The starting design is an antibody Fv set against a nonstructural protein from Microviridae sp., possibly a single domain of it. Its light chain (LC) lies over a helix and the loop leading into it, while its heavy chain (HC) reaches a neighbouring strand and loop.

Target sequence: MDTWLNQTKGSKMKKLYTVYDRKAQQYAPPFTEISDGTAIRAMQDVMKNADHPFSSYPEDYELISLADFDEQTGEIVVQKPLQVITMITLKGE

Starting design: VH: EVQLQQSGTVLARPGTSVKMSCKASGYTFTDYSIHWVKQRPGQGLEWIGSIDPDDGETNYKQKFKGKAKLTAVTSASTAYMEVNSLTNEDSAVYYCTRPLYSGIPGYWGQGTLVTVSA VL: DIQMTQTTSSLSASLGDRVTIGCRASQDLYYDVNWYQQKPDGAVRLLIYYATLLQSGVPSRFSGSGSGTHFSLTISNLEQEDIGTYFCHQTYSKVLTFGSGTKLEIK

Backbone model:
Amino acid sequence: MDTWLNQTKGSKMKKLYTVYDRKAQQYAPPFTEISDGTAIRAMQDVMKNADHPFSSYPEDYELISLADFDEQTGEIVVQKPLQVITMITLKGE
Amino acid sequence: EVQLQQSGTVLARPGTSVKMSCKASGYTFTDYSIHWVKQRPGQGLEWIGSIDPDDGETNYKQKFKGKAKLTAVTSASTAYMEVNSLTNEDSAVYYCTRPLYSGIPGYWGQGTLVTVSA
Amino acid sequence: DIQMTQTTSSLSASLGDRVTIGCRASQDLYYDVNWYQQKPDGAVRLLIYYATLLQSGVPSRFSGSGSGTHFSLTISNLEQEDIGTYFCHQTYSKVLTFGSGTKLEIK
């Protein structure tokens, strides 16, 4: 079913993300952002702290997209986990 | 090295159909979708749709529903697009492309030129 | 559908120049805009993704900026190989939309 809820108007639709820790082989608790671009910005904001693990060990962490989430209805449309970007790439920016 | 090799130029008559191919190599074919993009002479790029080779699911831009048909053969690592009921408006270069990470087209085929003339 | 507007259809510049190409979206796209180069022979490549991130293998003289509804691609130290057409592109929605393109010529 690829009639994914049409994001026309973008009312309460968000996306679910997580960070994969390659060393621990674990996914962090998920969080929401409105788009891949805002999720990337959120990671960059976290990485402004040079002592944060994403800044100290950027090769270990990957931003992953998991699902679409409608904050109004509670509906979750799961997708295959997809790598959005790695923290090592963001640190080089 | 990720490569998308597209089939050759097509000269077609109005009212016929054309089926073009996009052969993928350098990665696991079923891990990424294949998108198709149209470019009329002297004009910009227009997204047609996509196919997920893993399960065959497709998405189409509304104007291309019923006009273009996307398929994939996983054993051949090849995606196909068929454009039916050809008119002069279908004369274009057609590109296939594969996402970089999360759906952003990052690897592009060389394009297939389709010319429709009486 | 989301419209991507590139008001400049063509421009000419000299080698070594700094060139800026603009793109306007019909709605807030946050950072979900990419830039593509199409060479004269038709070859297409990704330059910038998520508004500001440089694709691997793309020279650092290319940069992207903007968010929301206004986006820019800047080319510093223009080189002969930069001849081509530049498209903005949005991936905010599942129905992908490209700008009409800006053709860059070298004087």

Numbering is sequential along each chain, and residues without an HC or LC label belong to the target. All structures and outcomes here are computational predictions, with no experiment behind them.

LC Tyr30, Tyr31 and Tyr92 cover the stretch from Ile34 to Arg41, where LC Asp32 hydrogen-bonds to Ser35 and the Gly37 backbone. LC Tyr50 spans helix and strand, touching Asp36, Ile40 and Val84, and LC Leu53 meets Glu93. HC Tyr101 and Ser102 rest on the strand around Val84, while HC Asp52 and Asp54 form salt bridges with Lys80. Each mutant is made from, and compared with, the best design so far, called the parent.

HC E57K reverses the charge of a CDR-H2 glutamate that has no steady contact with the target. The mutation is predicted to be deleterious, and the mutant has no reliable pose. No lost contact explains this, though a less acidic CDR-H2 may be a poorer partner for Lys80.

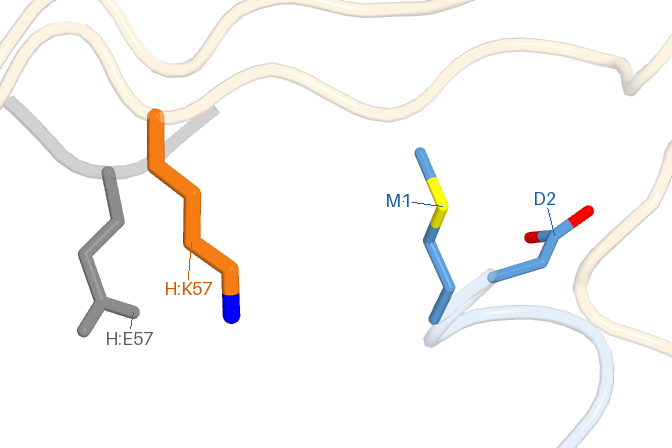
HC E57K near Met1 and Asp2, with the old side chain in gray, the new one in orange and target residues in blue. Only one of the repeated predictions is pictured each time, with dashes for its possible hydrogen bonds; a bond that most other predictions lack is treated as absent in the text.

HC S102V replaces a CDR-H3 serine that hydrogen-bonds to Asp36 and touches Val84, and comes with LC Y31H, at a CDR-L1 tyrosine lying on Gly37 and Arg41. The pair is predicted to be deleterious. The complex is no longer modelled with confidence. Valine may crowd the strand, or histidine may cover the helix less well.

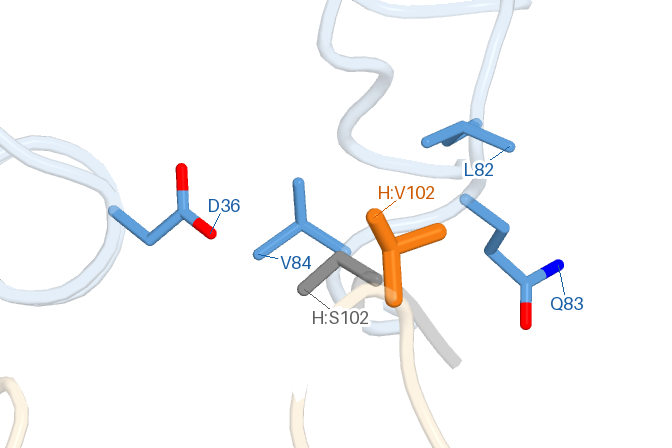
HC S102V beside Asp36, Leu82, Gln83 and Val84, superimposed on the parent's pose.

HC S102A removes the hydroxyl that bonds to Asp36, while LC Y92F removes one from the CDR-L3 ring resting on Ser35. Together they are predicted to be beneficial, and this mutant becomes the parent. HC Ala102 contacts Leu82 and LC Phe92 stays on Ser35, although HC Tyr101 leaves Gln83 and LC Tyr50 leaves Val84. Shedding hydroxyls may make these side chains easier to bury, but neither mutation can be credited alone.

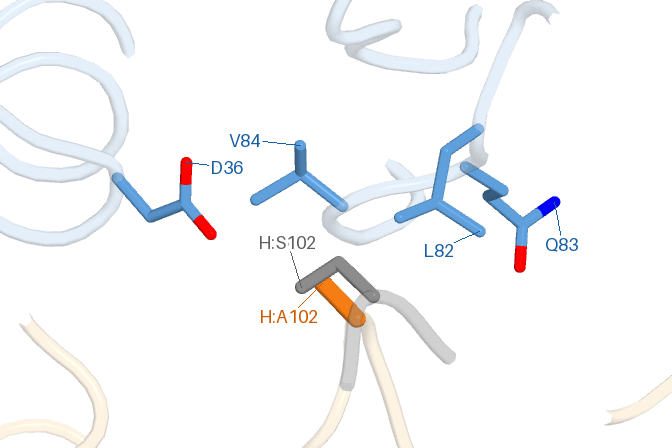
HC S102A with Asp36, Leu82, Gln83 and Val84.

In this parent, HC Tyr101 lies against Val84 and Ile85 and hydrogen-bonds to Thr89, while LC Tyr31 covers Gly37, Thr38 and Arg41. Combining HC Y101E with LC Y31F is predicted to be strongly deleterious, with no dependable placement of the Fv. A carboxylate in place of a ring on a hydrophobic strand is the likelier cause, though the lost LC hydroxyl may also matter.

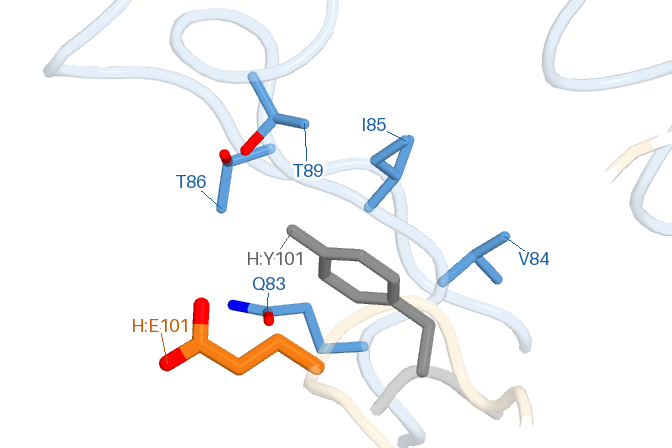
HC Y101E along Gln83 to Thr86 and Thr89, overlaid on the parent's pose.

In CDR-L2, LC Y50W enlarges the ring sitting on Asp36, Gly37 and Ile40, and LC T52D puts a charge where threonine hydrogen-bonds to Arg41. The prediction is beneficial, so both are carried forward. LC Trp50 keeps the helix contacts and extends to Val84 and Ile85, while LC Asp52 forms a salt bridge with Arg41. HC Ala102 shifts from Leu82 to Val84, and HC Tyr101 gives up Val84 and its hydrogen bond to Thr89. The broader ring and the charge pair plausibly outweigh those losses, in unknown shares.

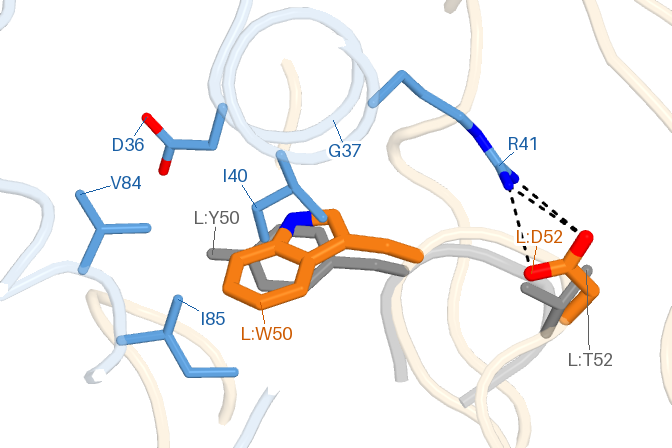
LC Y50W and T52D with Asp36, Gly37, Ile40, Arg41, Val84 and Ile85.

LC Y30N exchanges the ring on Ile34 and Thr38 for a small amide, and LC F92Y restores the hydroxyl to the ring on Ile34 and Ser35. This combination is predicted to be strongly deleterious and yields no trustworthy pose. Since the starting design accommodates LC Tyr92, suspicion falls mainly on the loss of aromatic cover at LC 30.

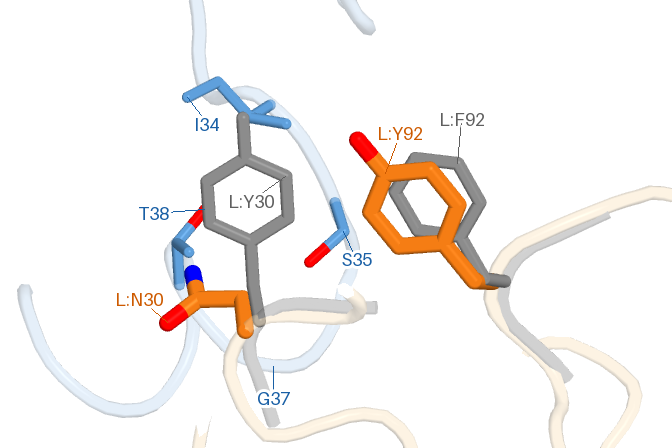
LC Y30N and F92Y around Ile34, Ser35, Gly37 and Thr38, placed on the parent's pose.

LC Asp32 hydrogen-bonds to Ser35 and the Gly37 backbone, and LC Lys94 forms a salt bridge with Asp68. Mutating both, as LC D32A and K94H, is predicted to be highly deleterious. The pose becomes uncertain. Alanine cannot accept hydrogen bonds at the start of the helix, and histidine is short and mostly uncharged, so either loss could be responsible.

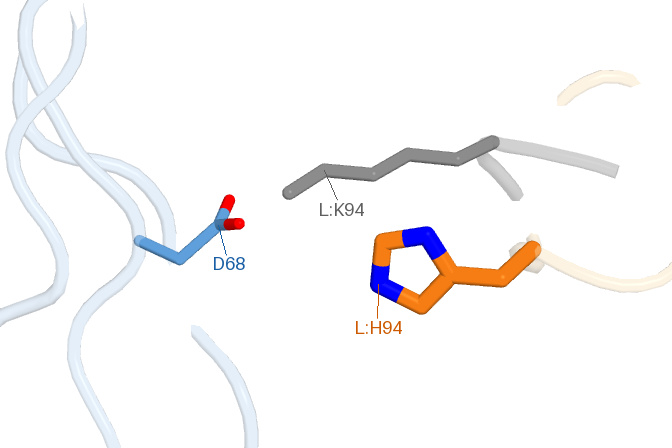
LC K94H and Asp68, superimposed on the parent's pose.

HC A102I adds branched bulk where alanine touches Val84. On its own, it is predicted to be strongly deleterious, and no convincing complex emerges. With serine and alanine accommodated here, and valine part of a deleterious pair, the likely reading is that the loop runs too close to the strand for a branched side chain.

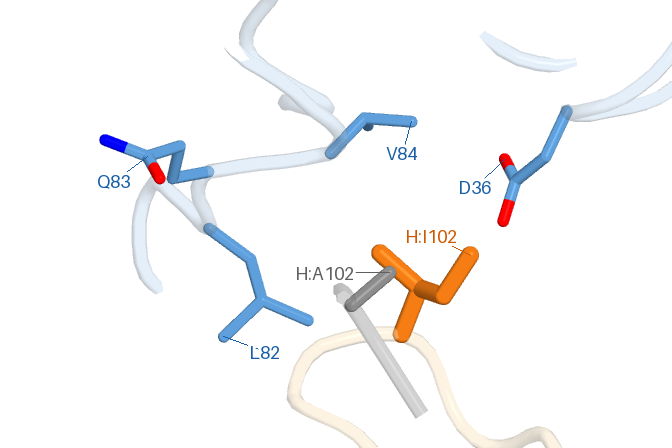
HC A102I next to Asp36, Leu82, Gln83 and Val84.

LC D52E lengthens the side chain paired with Arg41 by one methylene. A strongly deleterious effect is predicted, along with loss of a reliable pose. The charge is unchanged, and the short threonine also reaches Arg41 in an earlier parent, so length and geometry probably matter here.

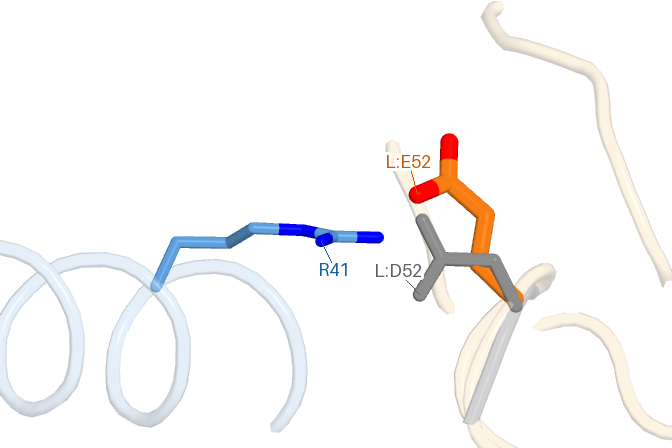
LC D52E and Arg41, overlaid on the parent's pose.

HC D54I replaces a salt-bridge partner of Lys80, and LC Y31N shrinks the residue covering Gly37, Thr38 and Arg41. The two together are predicted to be severely deleterious, leaving the Fv without a settled position. Isoleucine cannot pair with lysine and asparagine offers the helix little surface; either could account for the result.

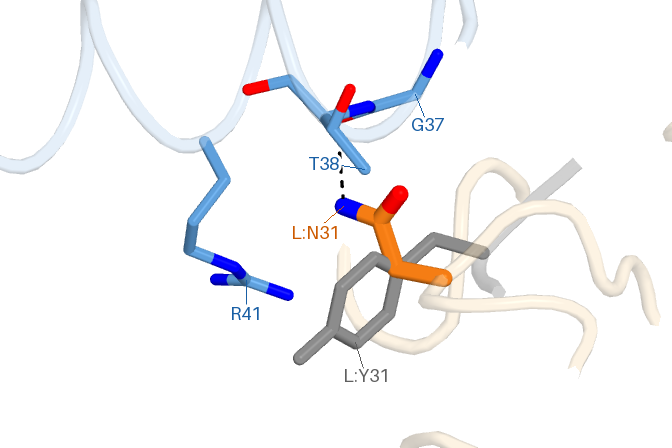
LC Y31N with Gly37, Thr38 and Arg41.

LC Y30D puts a carboxylate in place of the ring on Ile34 and Thr38. It is predicted to be strongly deleterious. LC Asp30 does touch Ser35 and hydrogen-bond to both Ser35 and Thr38, but the Ile34 contact goes, and LC Tyr31 also loses Thr38. New hydrogen bonds apparently do not repay the loss of aromatic packing here.

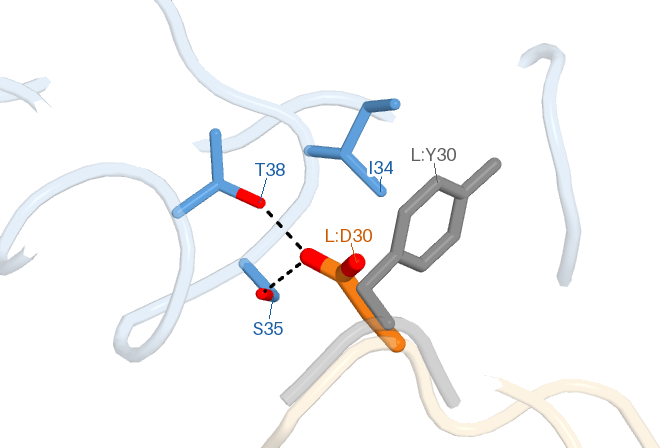
LC Y30D with Ile34, Ser35 and Thr38.

LC L53P alters a leucine that only grazes Ile40, Gln44 and Leu90, while LC F92Q alters the ring on Ile34 and Ser35. The mutant is predicted to be highly deleterious, and its pose is unresolved. Proline may distort CDR-L2, and glutamine gives Ile34 a more polar, flexible neighbour, but the effects cannot be separated.

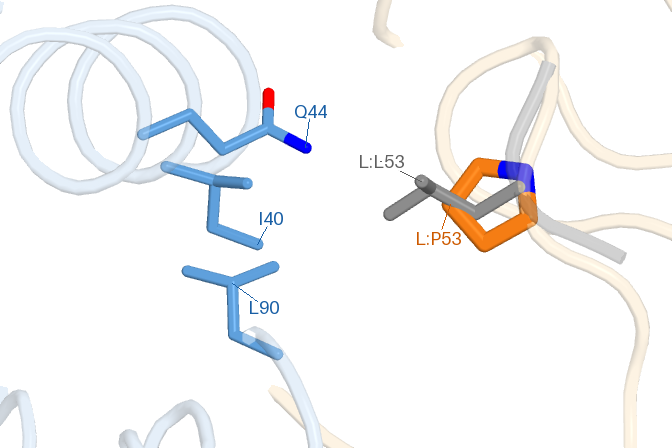
LC L53P near Ile40, Gln44 and Leu90, placed on the parent's pose.

HC D54E lengthens the acid facing Lys80, and LC L53E charges the position skirting Ile40, Gln44 and Leu90. Here the prediction is strongly deleterious, with no credible arrangement of the complex. The longer acid may be misaligned with Lys80, or a carboxylate may be costly beside the target's isoleucine and leucine.

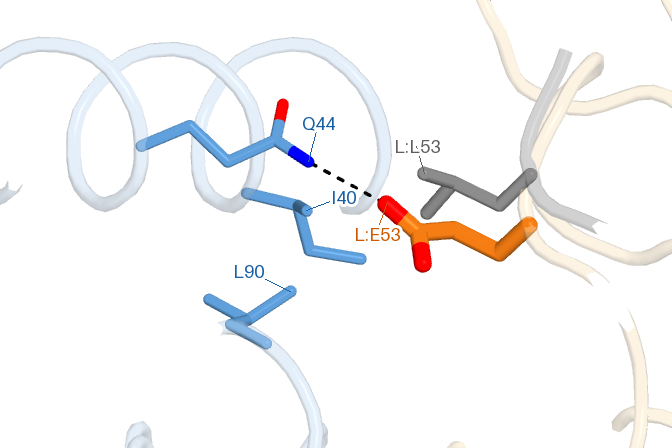
LC L53E with Ile40, Gln44 and Leu90.

LC Y49N changes a framework tyrosine that brushes Ile85 and Thr89. This mutation is predicted to be deleterious. LC Asn49 makes no lasting contact with the target, which suggests that the ring contributes even at the rim, directly or by supporting the adjacent LC Trp50.

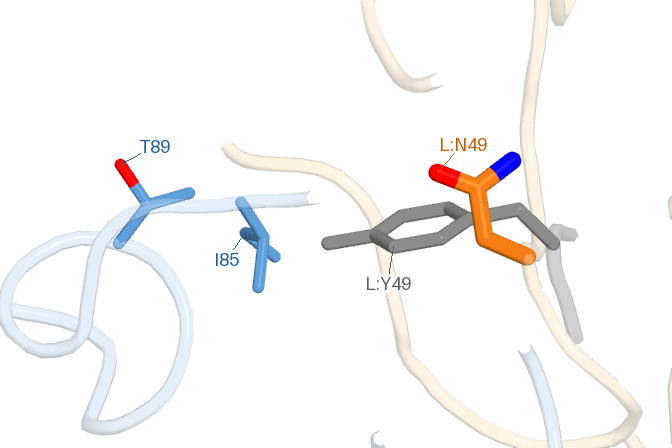
LC Y49N with Ile85 and Thr89.

LC L53T places a smaller, polar, branched residue at the leucine bordering Ile40, Gln44 and Leu90. It is predicted to be strongly deleterious, and the pose cannot be trusted. Such light contacts hardly explain so large an effect. Leucine may shield the hydrophobic edge of the site or help shape CDR-L2, roles that proline and glutamate would also fill poorly.

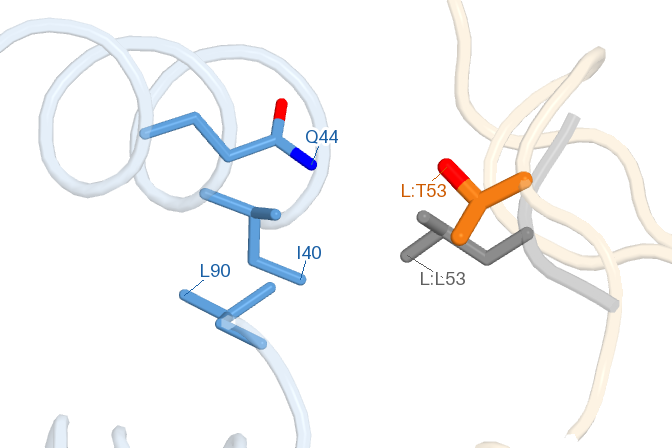
LC L53T beside Ile40, Gln44 and Leu90.

LC A51L enlarges an alanine just within reach of Arg41, and LC F92W enlarges the ring on Ile34 and Ser35. Jointly they are predicted to be severely deleterious. No well-defined complex results, perhaps because one or both sites lack room for the added bulk.

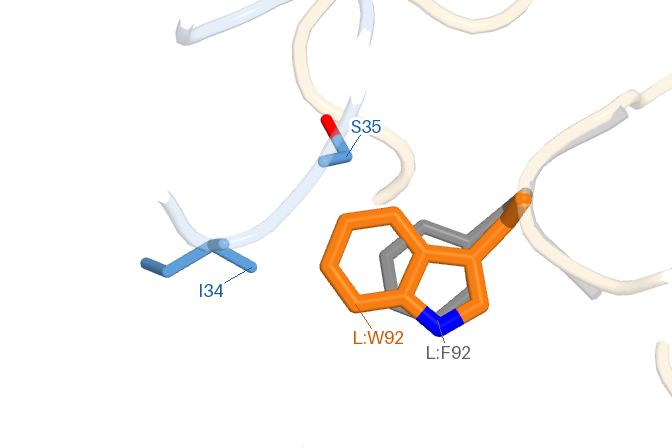
LC F92W with Ile34 and Ser35, superimposed on the parent's pose.

LC Y30E replaces the ring on Ile34 and Thr38, this time alongside LC D52E at the salt bridge to Arg41. The pair is predicted to be strongly deleterious and has no dependable pose. LC D52E is enough to do this alone, so little is learned about glutamate at LC 30, although the result agrees with a preference for a ring there.

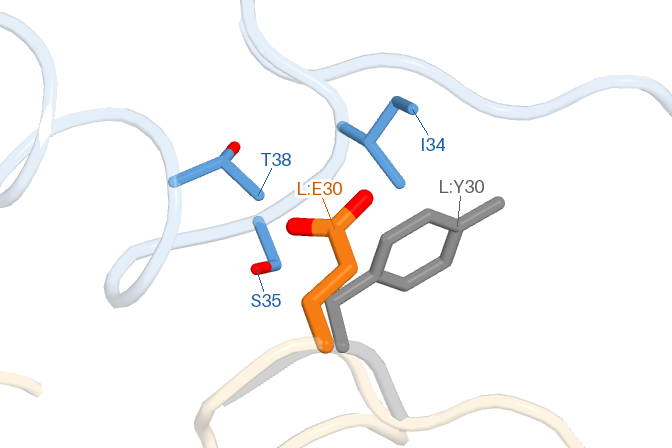
LC Y30E with Ile34, Ser35 and Thr38, overlaid on the parent's pose.

LC L96Q makes a CDR-L3 leucine polar, at a position with no steady target contact. It is predicted to be beneficial and is kept. LC Gln96 also stays clear of the target, so contacts do not explain the gain. An indirect effect on loop shape or on the pairing of HC and LC is possible.

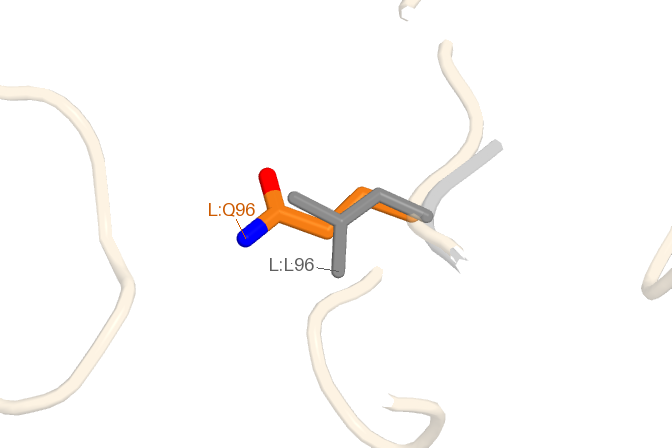
LC L96Q, with no target residue close enough to be drawn.

This last mutant is the best design overall, carrying HC S102A and LC Y50W, T52D, Y92F and L96Q. It is predicted to be far better than the starting design, and its interface is modelled with confidence.

Final design: VH: EVQLQQSGTVLARPGTSVKMSCKASGYTFTDYSIHWVKQRPGQGLEWIGSIDPDDGETNYKQKFKGKAKLTAVTSASTAYMEVNSLTNEDSAVYYCTRPLYAGIPGYWGQGTLVTVSA VL: DIQMTQTTSSLSASLGDRVTIGCRASQDLYYDVNWYQQKPDGAVRLLIYWADLLQSGVPSRFSGSGSGTHFSLTISNLEQEDIGTYFCHQTFSKVQTFGSGTKLEIK

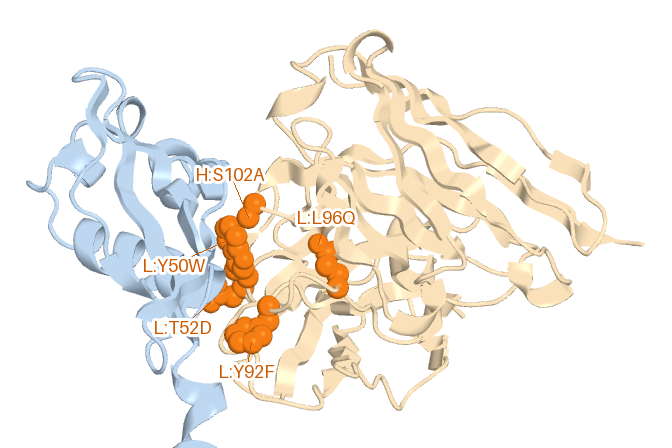
The final complex, with the target in pale blue, the binder in pale orange and side chains that differ from the start as orange spheres.

Against this target, the predictions favor aromatic cover from Ile34 to Arg41, supplied by LC Tyr30, Tyr31 and Phe92, with LC Trp50 bridging from the helix to Val84 and Ile85. LC Tyr49 and HC Tyr101 add rings around Ile85. They also favor a small residue at HC 102, where alanine sits close enough for a backbone-to-backbone hydrogen bond with Val84, and leucine at LC 53 despite its marginal contacts.

Around this core, the favored design pairs LC Asp52 with Arg41, HC Asp54 with Lys80 and LC Lys94 with Asp68, and the HC Thr30 backbone also hydrogen-bonds to Lys80. LC Asp32 bonds to Ser35 and the backbone of Asp36 and Gly37, despite lying near the like charge of Asp36. Support for LC 31, 32, 92 and 94 and HC 54 and 101 comes only from paired mutations, as does that for tryptophan at LC 50, so their individual weight is uncertain.

The predictions argue against trading interface rings for small polar or acidic residues, branched bulk at HC 102, a longer acid at LC 52, a polar residue at LC 53 and lysine at HC 57. They favor glutamine at LC 96, for reasons the interface does not reveal.